A phenylalanine on one of the target's strands sits in the middle of this site, flanked by aliphatic side chains and bordered by polar and charged loops. The target is glucose-1-phosphate adenylyltransferase from Lactobacillales, possibly just one domain of it, and the binder is a 76-residue minibinder. Nothing here is measured in a lab: the structures and the effects of the edits are all computed predictions.

Target: MEYIGEDNELHSRDRSWKIYSKNLIAPPNFITEEASVKNSLVVDGCFVSGKVNHSILSTNVQVKKDAEITDSFIMSGAIIGEGAKIKRAIVGENAVIGDGVEIDGTGKDVQVVGYNEVVGVPNED

Starting binder: DSDNKEMIIFAFKLIERLFKNVQKEEKNGGSPKKRQFFREVILKFISIVSKFKDGEELPEEFKEKIIKKLLKKLAN

The two are predicted to dock like this:
């Protein structure tokens, strides 16, 4: 474990089950105390501080605090900004989703963010 | 095992929705960038599925079937 924190793994939401890290290379995924990961597949190298439900995170994904991801496939290296809400979307490799951005593919069409695409304002205005 | 299968089926259905969208756009002039994006999504998902340990994390026949279907979509 490369990241030293408090008892984060003890406070994670592992009441029923989780499938991240189980079928791929588990370390060094890091799930913060405030994060929630349910019914999701998380590949190695991810840093998760938000809520992830019924989604797939590829390698080296960052999910910043208060972000919410549901029914989505997040490809390698993508950065999901603070408070962003992603539903039923495919987020391309190395895409950057700005803080508070909402992408909602609920309904007929999956929403798509291309690789290297920047949506919203990452970090600064 | 069964949880892994369900997540892979979910992702496959999500990818099928993307594919139908790409096909519709191609009939209306198309977008080569969206076709390439679709190819990259498929290749990445094949890589993920391929890393499951046969018989332990994913049934071998199911893994083979999903990969075969994904490869077929790349050909289209």
């Amino acid at each position: 474990m490369e990241y030293i924190g408090e008892d984060n793994e003890l406070h994670s939401r592992d009441r029923s089950w989780k499938i991240y890290s189980k079928n791929l290379i588990a370390p060094p995924n890091f799930i913060t105390e405030e994060a929630s990961v349910k019914n999701s597949l998380v590949v190695d190298g991810c840093f998760v501080s938000g809520k992830v439900n019924h989604s797939i995170l590829s390698t080296n994904v960052q999910v910043k605090k208060d972000a919410e991801i549901t029914d989505s496939f997040i490809m390698s290296g993508a950065i999901i900004g603070e408070g962003a809400k992603i539903k039923r979307a495919i987020v391309g490799e190395n895409a950057v989703i700005g803080d508070g951005v909402e992408i909602d593919g609920t309904g007929k069409d999956v929403q798509v963010v291309g690789y290297n695409e920047v949506v919203g304002v990452p970090n600064e205005d | 095992d069964s949880d892994n299968k369900e997540m892979i089926i979910f992702a496959f259905k999500l990818i099928e929705r993307l594919f139908k969208n790409v096909q519709k756009e191609e009939k209306n002039g198309g977008s080569p960038k969206k076709r390439q994006f679709f190819r990259e999504v498929i290749l990445k998902f094949i890589s993920i599925v391929s890393k499951f340990k046969d018989g332990e994390e994913l049934p071998e026949e199911f893994k083979e079937k999903i990969i075969k279907k994904l490869l077929k979509k790349l050909a289209n």

That phenylalanine is the target's F73. The binder's helix 2 covers it with V41, F45 and I48, while helix 1 runs past the target's H54, S72, I90 and V110. Every edit is in the binder, and each variant is built on and compared with the incumbent, the best design so far.

The first variant combines N4I and F52E. In the binder, N4 of helix 1 has no steady contact, while the loop residue F52 rests on the target's L41. This variant is predicted to bind more weakly. Neither new residue holds on to the target, and a charged carboxylate is probably a poor neighbor for leucine.

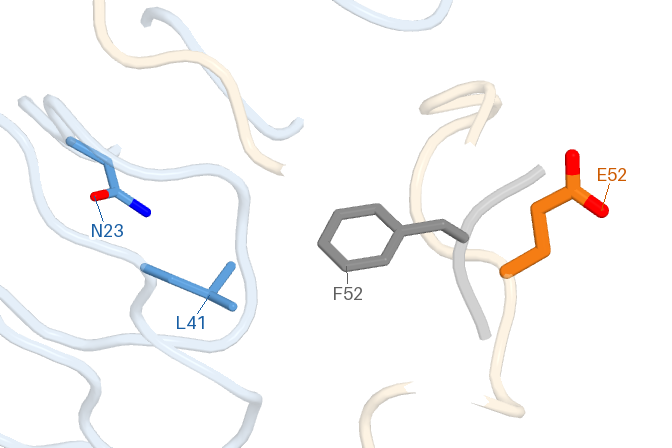
F52E near the target's N23 and L41, with the old side chain in gray, the new one in orange and target residues in blue. Only one of the repeated predictions is pictured each time, with dashes for its possible hydrogen bonds; some don't hold up in repeat predictions, and the text doesn't count them.

Next come F45W and K51P, both in helix 2. F45 lies against the target's F73, and K51 has no regular partner. Predicted affinity decreases sharply, and no reliable bound structure emerges. The larger indole may not fit beside F73, but a proline could also distort the end of the helix.

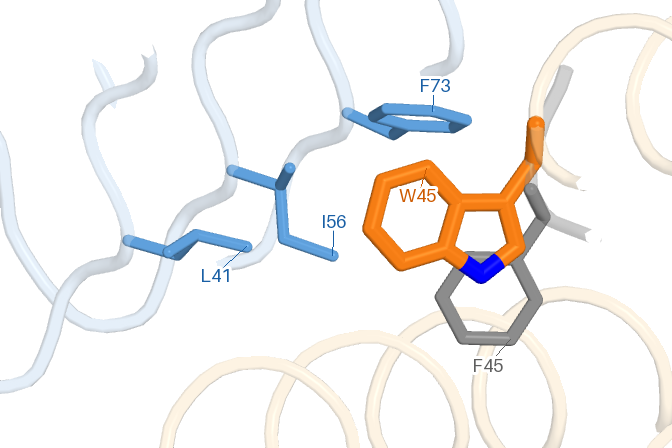
F45W with the target's L41, I56 and F73.

In helix 1, N4P changes a residue that is free of the target, and M7W replaces a methionine lying on the target's H54 and S55. The pair is predicted to be very harmful. With no dependable placement to inspect, I can only suspect that tryptophan is too bulky here or that proline disturbs the helix.

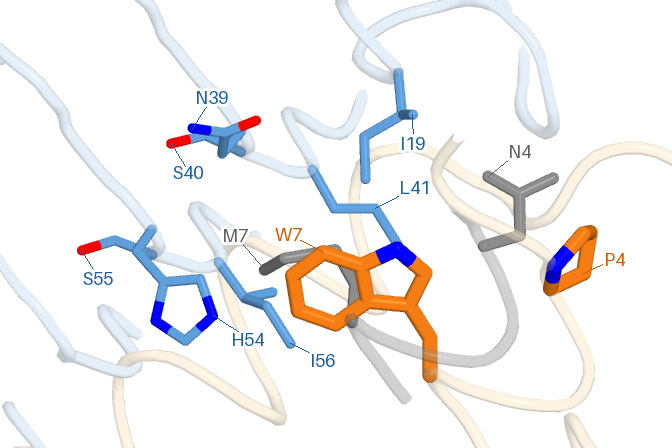
M7W and N4P, overlaid on the earlier design's pose, near the target's L41, H54, S55 and I56.

L14F alters a helix 1 leucine that meets the target's S72 and V110, and E40N alters a helix 2 glutamate that grazes its M75 and Y115. The variant ranks far lower and has no convincing binding mode. Position 14 is the more engaged, so a poorly fitting ring there is the likelier cause.

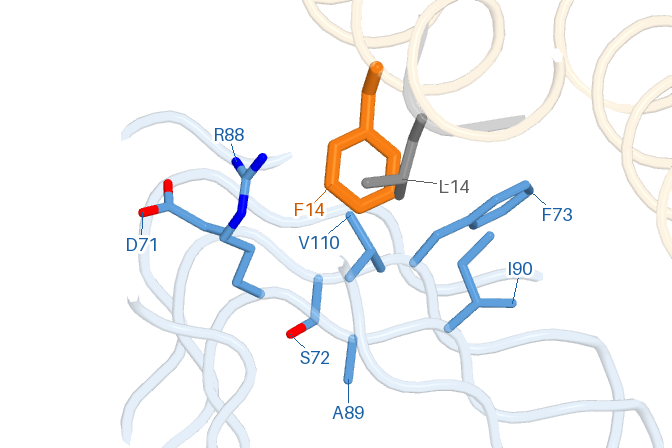
L14F among the target's S72, F73, I90 and V110.

D3G removes a side chain with no lasting contact, while I48R replaces the helix 2 isoleucine that sits on the target's V43 and F73. Binding is predicted to be much weaker, and the binder's position becomes uncertain. Burying a charge against those nonpolar residues would be costly, though glycine may also loosen helix 1.

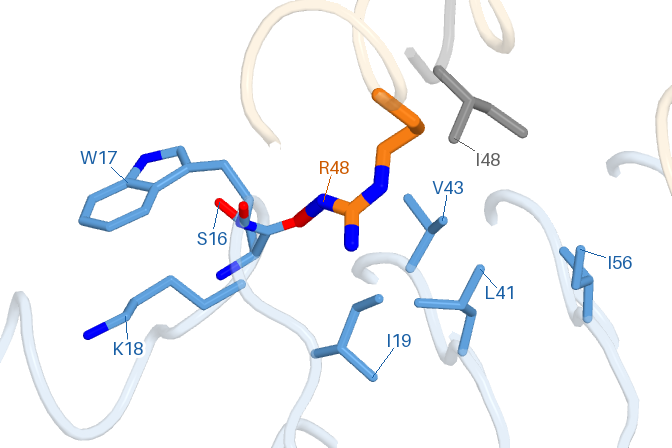
I48R with the target's W17, L41, V43 and I56.

G55V and E57P fall in a binder loop, where neither original residue stays in touch with the target. Predicted affinity decreases. The new residues also stay clear, so contacts don't explain the loss. Both edits restrict the backbone, which might change the loop's shape.

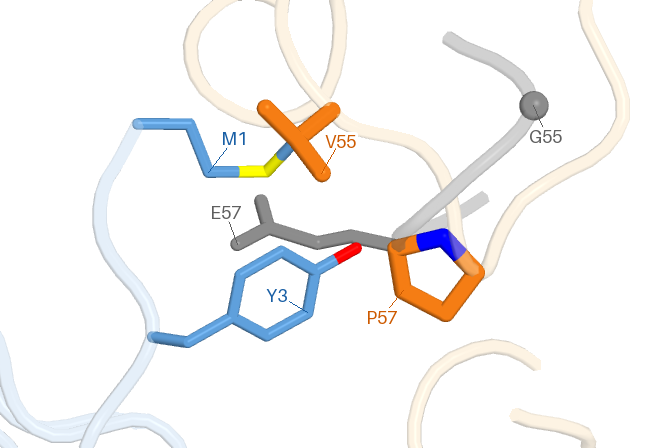
G55V and E57P, with the old binder overlaid on the new pose, near the target's M1 and Y3.

A11S changes a helix 1 alanine that just brushes the target's I56, and F45I takes away the binder's ring next to the target's F73. Together they are predicted to be strongly harmful, leaving no trustworthy complex. With tryptophan also faring badly at 45, phenylalanine may be the right size and shape, although serine's hydroxyl near I56 could contribute.

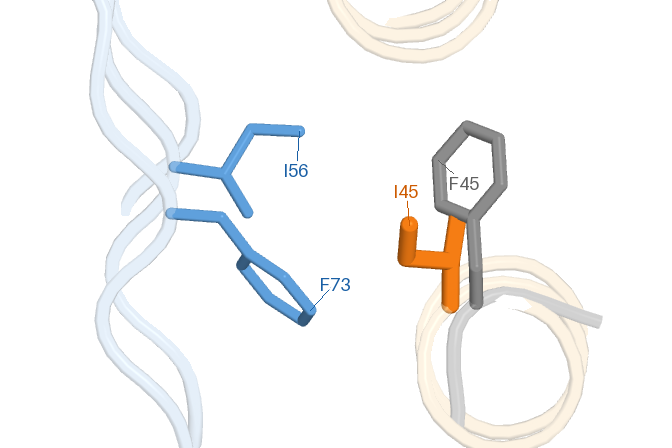
F45I beside the target's I56 and F73.

D3W puts a large ring at a position without steady contacts, and M7Q swaps the methionine on the target's H54 and S55 for an amide of similar length. This variant ranks far below the incumbent and cannot be placed with confidence. Position 7 may need a nonpolar side chain, but the tryptophan's effect can't be separated out.

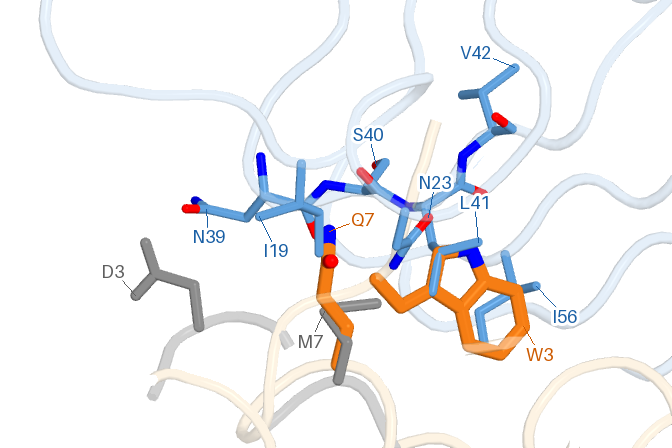
M7Q and D3W, overlaid on the earlier design's pose, near the target's N39, S40, L41 and I56.

L14I and F52I both keep their positions hydrophobic. The old leucine touches the target's S72 and V110, and the old phenylalanine its L41. Predicted affinity decreases steeply, with no well-defined complex. Isoleucine branches next to the backbone, so it may fill leucine's space poorly and suit the helix less well. The loop edit could share the blame.

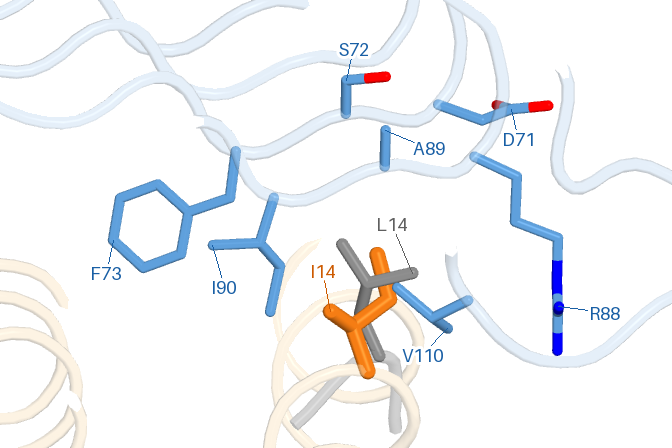
L14I surrounded by the target's S72, R88, I90 and V110.

M7L arrives with K44E. M7 contacts the target's H54 and S55, while K44, in helix 2, leans on its M75 and forms a salt bridge with its E93. The variant is predicted to bind more tightly and becomes the incumbent. L7 keeps the methionine's partners and adds the target's S40, L41 and I56, suggesting that a compact, branched side chain fills this spot well. E44 stays on M75 and hydrogen bonds to the target's S58 and S76, including the S76 backbone. These gains apparently outweigh trading the salt bridge for a like charge near E93, though either edit could be doing most of the work.

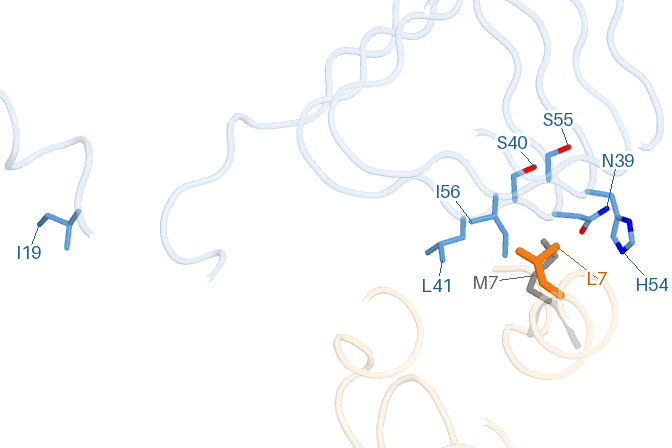
M7L with the target's S40, L41, H54, S55 and I56.

On that background, N4L replaces the unengaged asparagine, and F52Q replaces the ring on the target's L41. The pair is predicted to be helpful, so the incumbent now carries both along with M7L and K44E. L4 makes a glancing contact with L41, and Q52 still rests against it. Unlike the earlier glutamate, glutamine is neutral, which may make it easier to keep beside leucine. These modest contact changes don't show which edit matters.

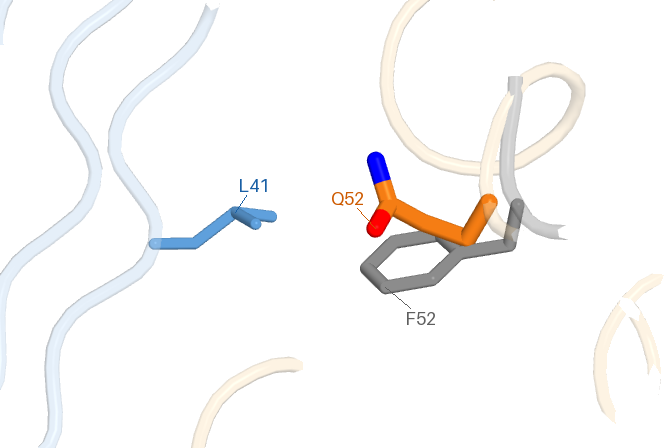
F52Q next to the target's L41.

L18Y enlarges a helix 1 residue lying on the target's I90, and E40R reverses a charge close to its E93. Predicted affinity is essentially unchanged, and the incumbent stays. Y18 reaches the target's V112 as well as I90, and R40 forms a salt bridge with E93 and lies along Y115. Elsewhere, the binder gains contacts with the target's F73 and K108, while its E44 stops packing on the target's S58. The added contacts bring no clear net benefit.

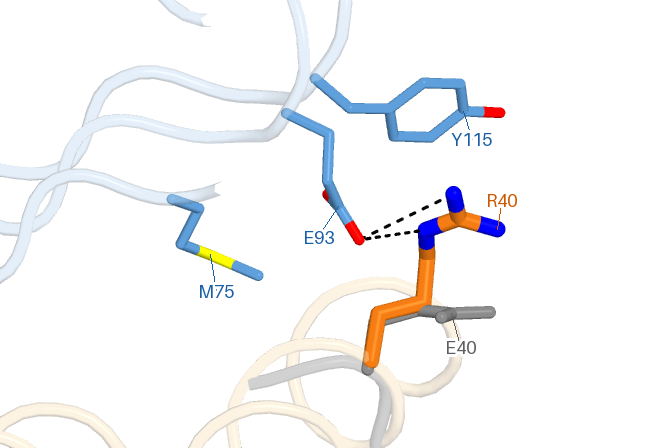
E40R with the target's M75, E93 and Y115.

A11K lengthens the alanine that skims the target's I56, and K33R changes a helix 2 lysine with no consistent partner. The variant ranks much lower. K11 hydrogen bonds to the backbone of the target's H54 and presses against S55, I56, S72 and F73, while R33 only grazes Y115. The binder's L14 loses the target's S72, and its I48 loses S58. Lysine seems to wedge a charge into a tight space, disturbing the neighbors.

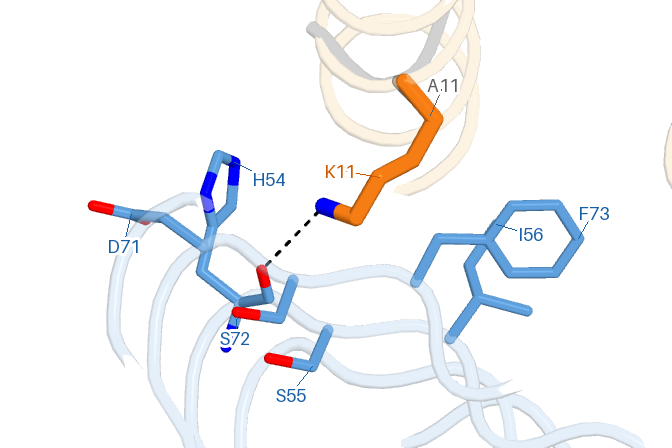
A11K among the target's H54, S55, I56, S72 and F73.

A11K is then paired with N21Q, which extends a helix 1 asparagine hydrogen bonded to the target's D109. This combination is predicted to bind more weakly. Q21 rests on D109 and bonds to the backbone of the target's V110 instead. K11 settles much as before, and the binder's L14 and L18 lose the target's S72 and I90, respectively. Since both lysine variants lose ground and both pull L14 off S72, crowding at 11 is the likely common cause.

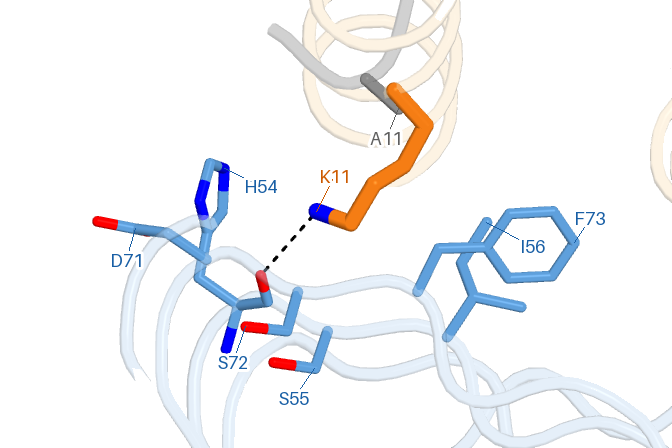
A11K with the target's H54, S55, I56 and S72.

R17D reverses a helix 1 charge that pairs with the target's D109, touches V110 and sits near the like-charged R88. K53P accompanies it at a loop position free of steady contacts. The pair is predicted to be harmless but no better, and is not kept. D17 forms a salt bridge with R88 and bonds to the V110 backbone, but now faces a like charge in D109. P53 just brushes the target's M1. One attraction and one repulsion appear to have swapped places.

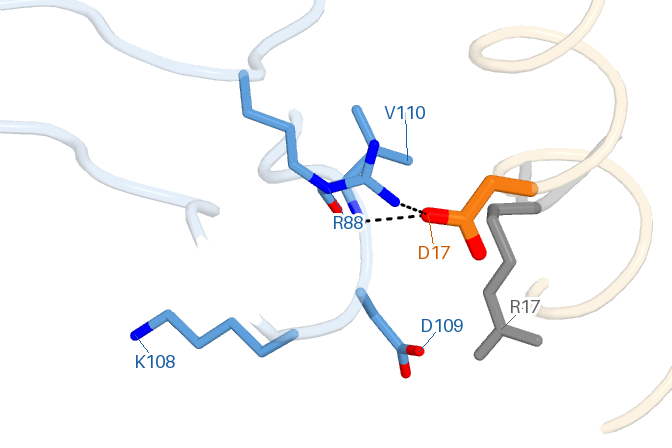
R17D with the target's R88, K108, D109 and V110.

E40R, at the glutamate near the target's E93, now comes with K51A, which trims a lysine that has no regular contact. The variant ranks about level with the incumbent, which stays. R40 again pairs with E93 and lies on Y115, while A51 remains unengaged. The salt bridge may be exposed enough that water competes away its benefit.

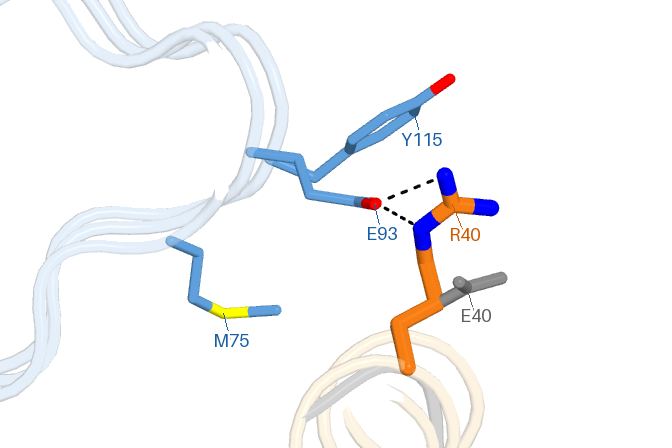
E40R near the target's M75, E93 and Y115.

L7Y and L14K change two well-packed binder leucines. L7 sits among the target's S40, L41, H54, S55 and I56, and L14 among its S72, R88, I90 and V110. Predicted affinity decreases drastically, and no credible bound arrangement remains. Tyrosine may be too large, as tryptophan seemed to be, and lysine would bring a positive charge up against R88 and nonpolar neighbors.

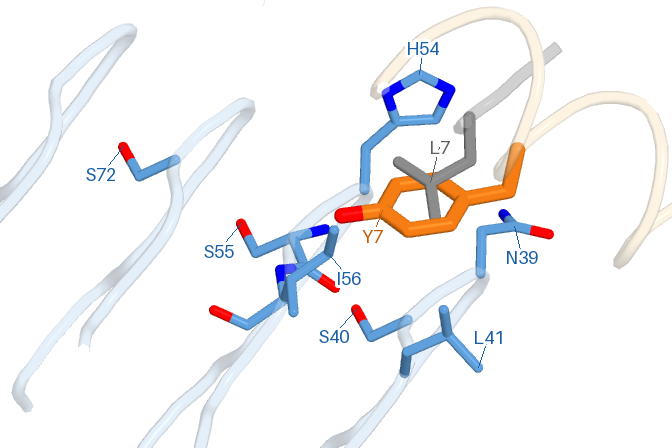
L7Y with the target's S40, L41, H54, S55 and I56.

F10K replaces the helix 1 ring on the target's H54 and D71, and I48L reshapes the residue on its V43, S58 and F73. The edits are predicted to be harmful. K10 makes a salt bridge with D71 but leaves H54, as does the binder's E6. L48 keeps V43 and shifts toward the target's L41 and I56, giving up S58 and F73. The new contacts probably don't repay those lost at H54 and F73.

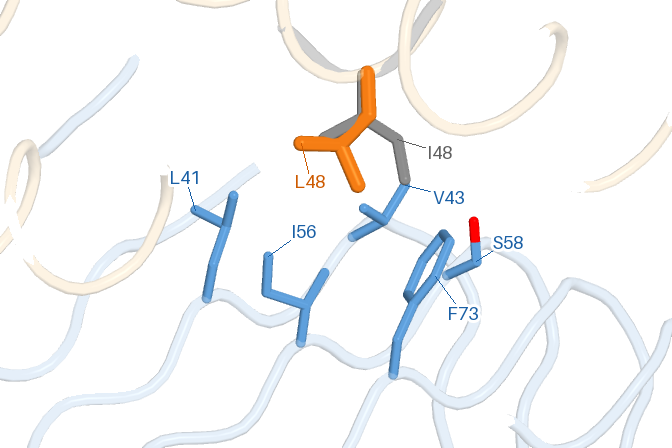
I48L, with the old binder overlaid on the new pose, near the target's L41, V43, I56, S58 and F73.

The best design overall carries N4L, M7L, K44E and F52Q. It ranks far higher than the start, and its interface is predicted with confidence.

Final binder: DSDLKELIIFAFKLIERLFKNVQKEEKNGGSPKKRQFFREVILEFISIVSKQKDGEELPEEFKEKIIKKLLKKLAN

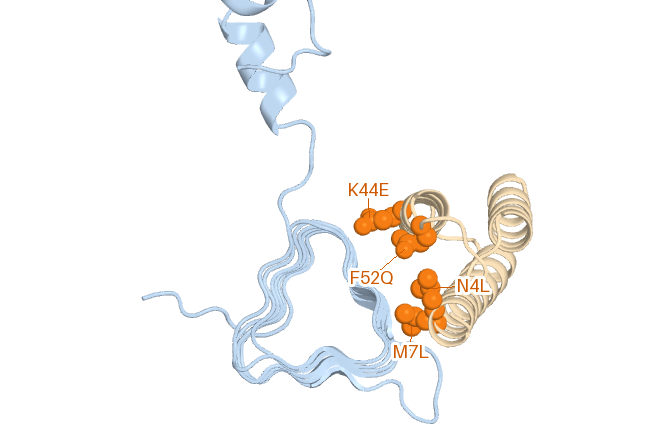
The whole final complex, with the target in pale blue, the binder in pale orange and side chains that differ from the start as orange spheres.

Because the edits came in pairs, preferences at single positions are inferences. The predictions favor a closely fitted hydrophobic core. On the binder's helix 1, that means leucines at 7 and 14, a small alanine at 11, and F10 against the target's H54. On helix 2, it means F45 and I48 around the target's F73, supported by V41 and F37, which were never varied.

Around that core, the predictions favor glutamate at 44, hydrogen bonding to the target's S58 and S76, and leucine at 4 with glutamine at 52 beside its L41. Binder positions 17, 18 and 40 appear tolerant, with new salt bridges or packing giving no clear gain. The things to avoid are large rings at 7 and 14, glutamine at 7, charges at 10, 11, 14, 48 or 52, and stiffening the loop at 55 and 57. Even conservative swaps at 14, 45 and 48 are disfavored, so shape seems to matter here as much as hydrophobicity.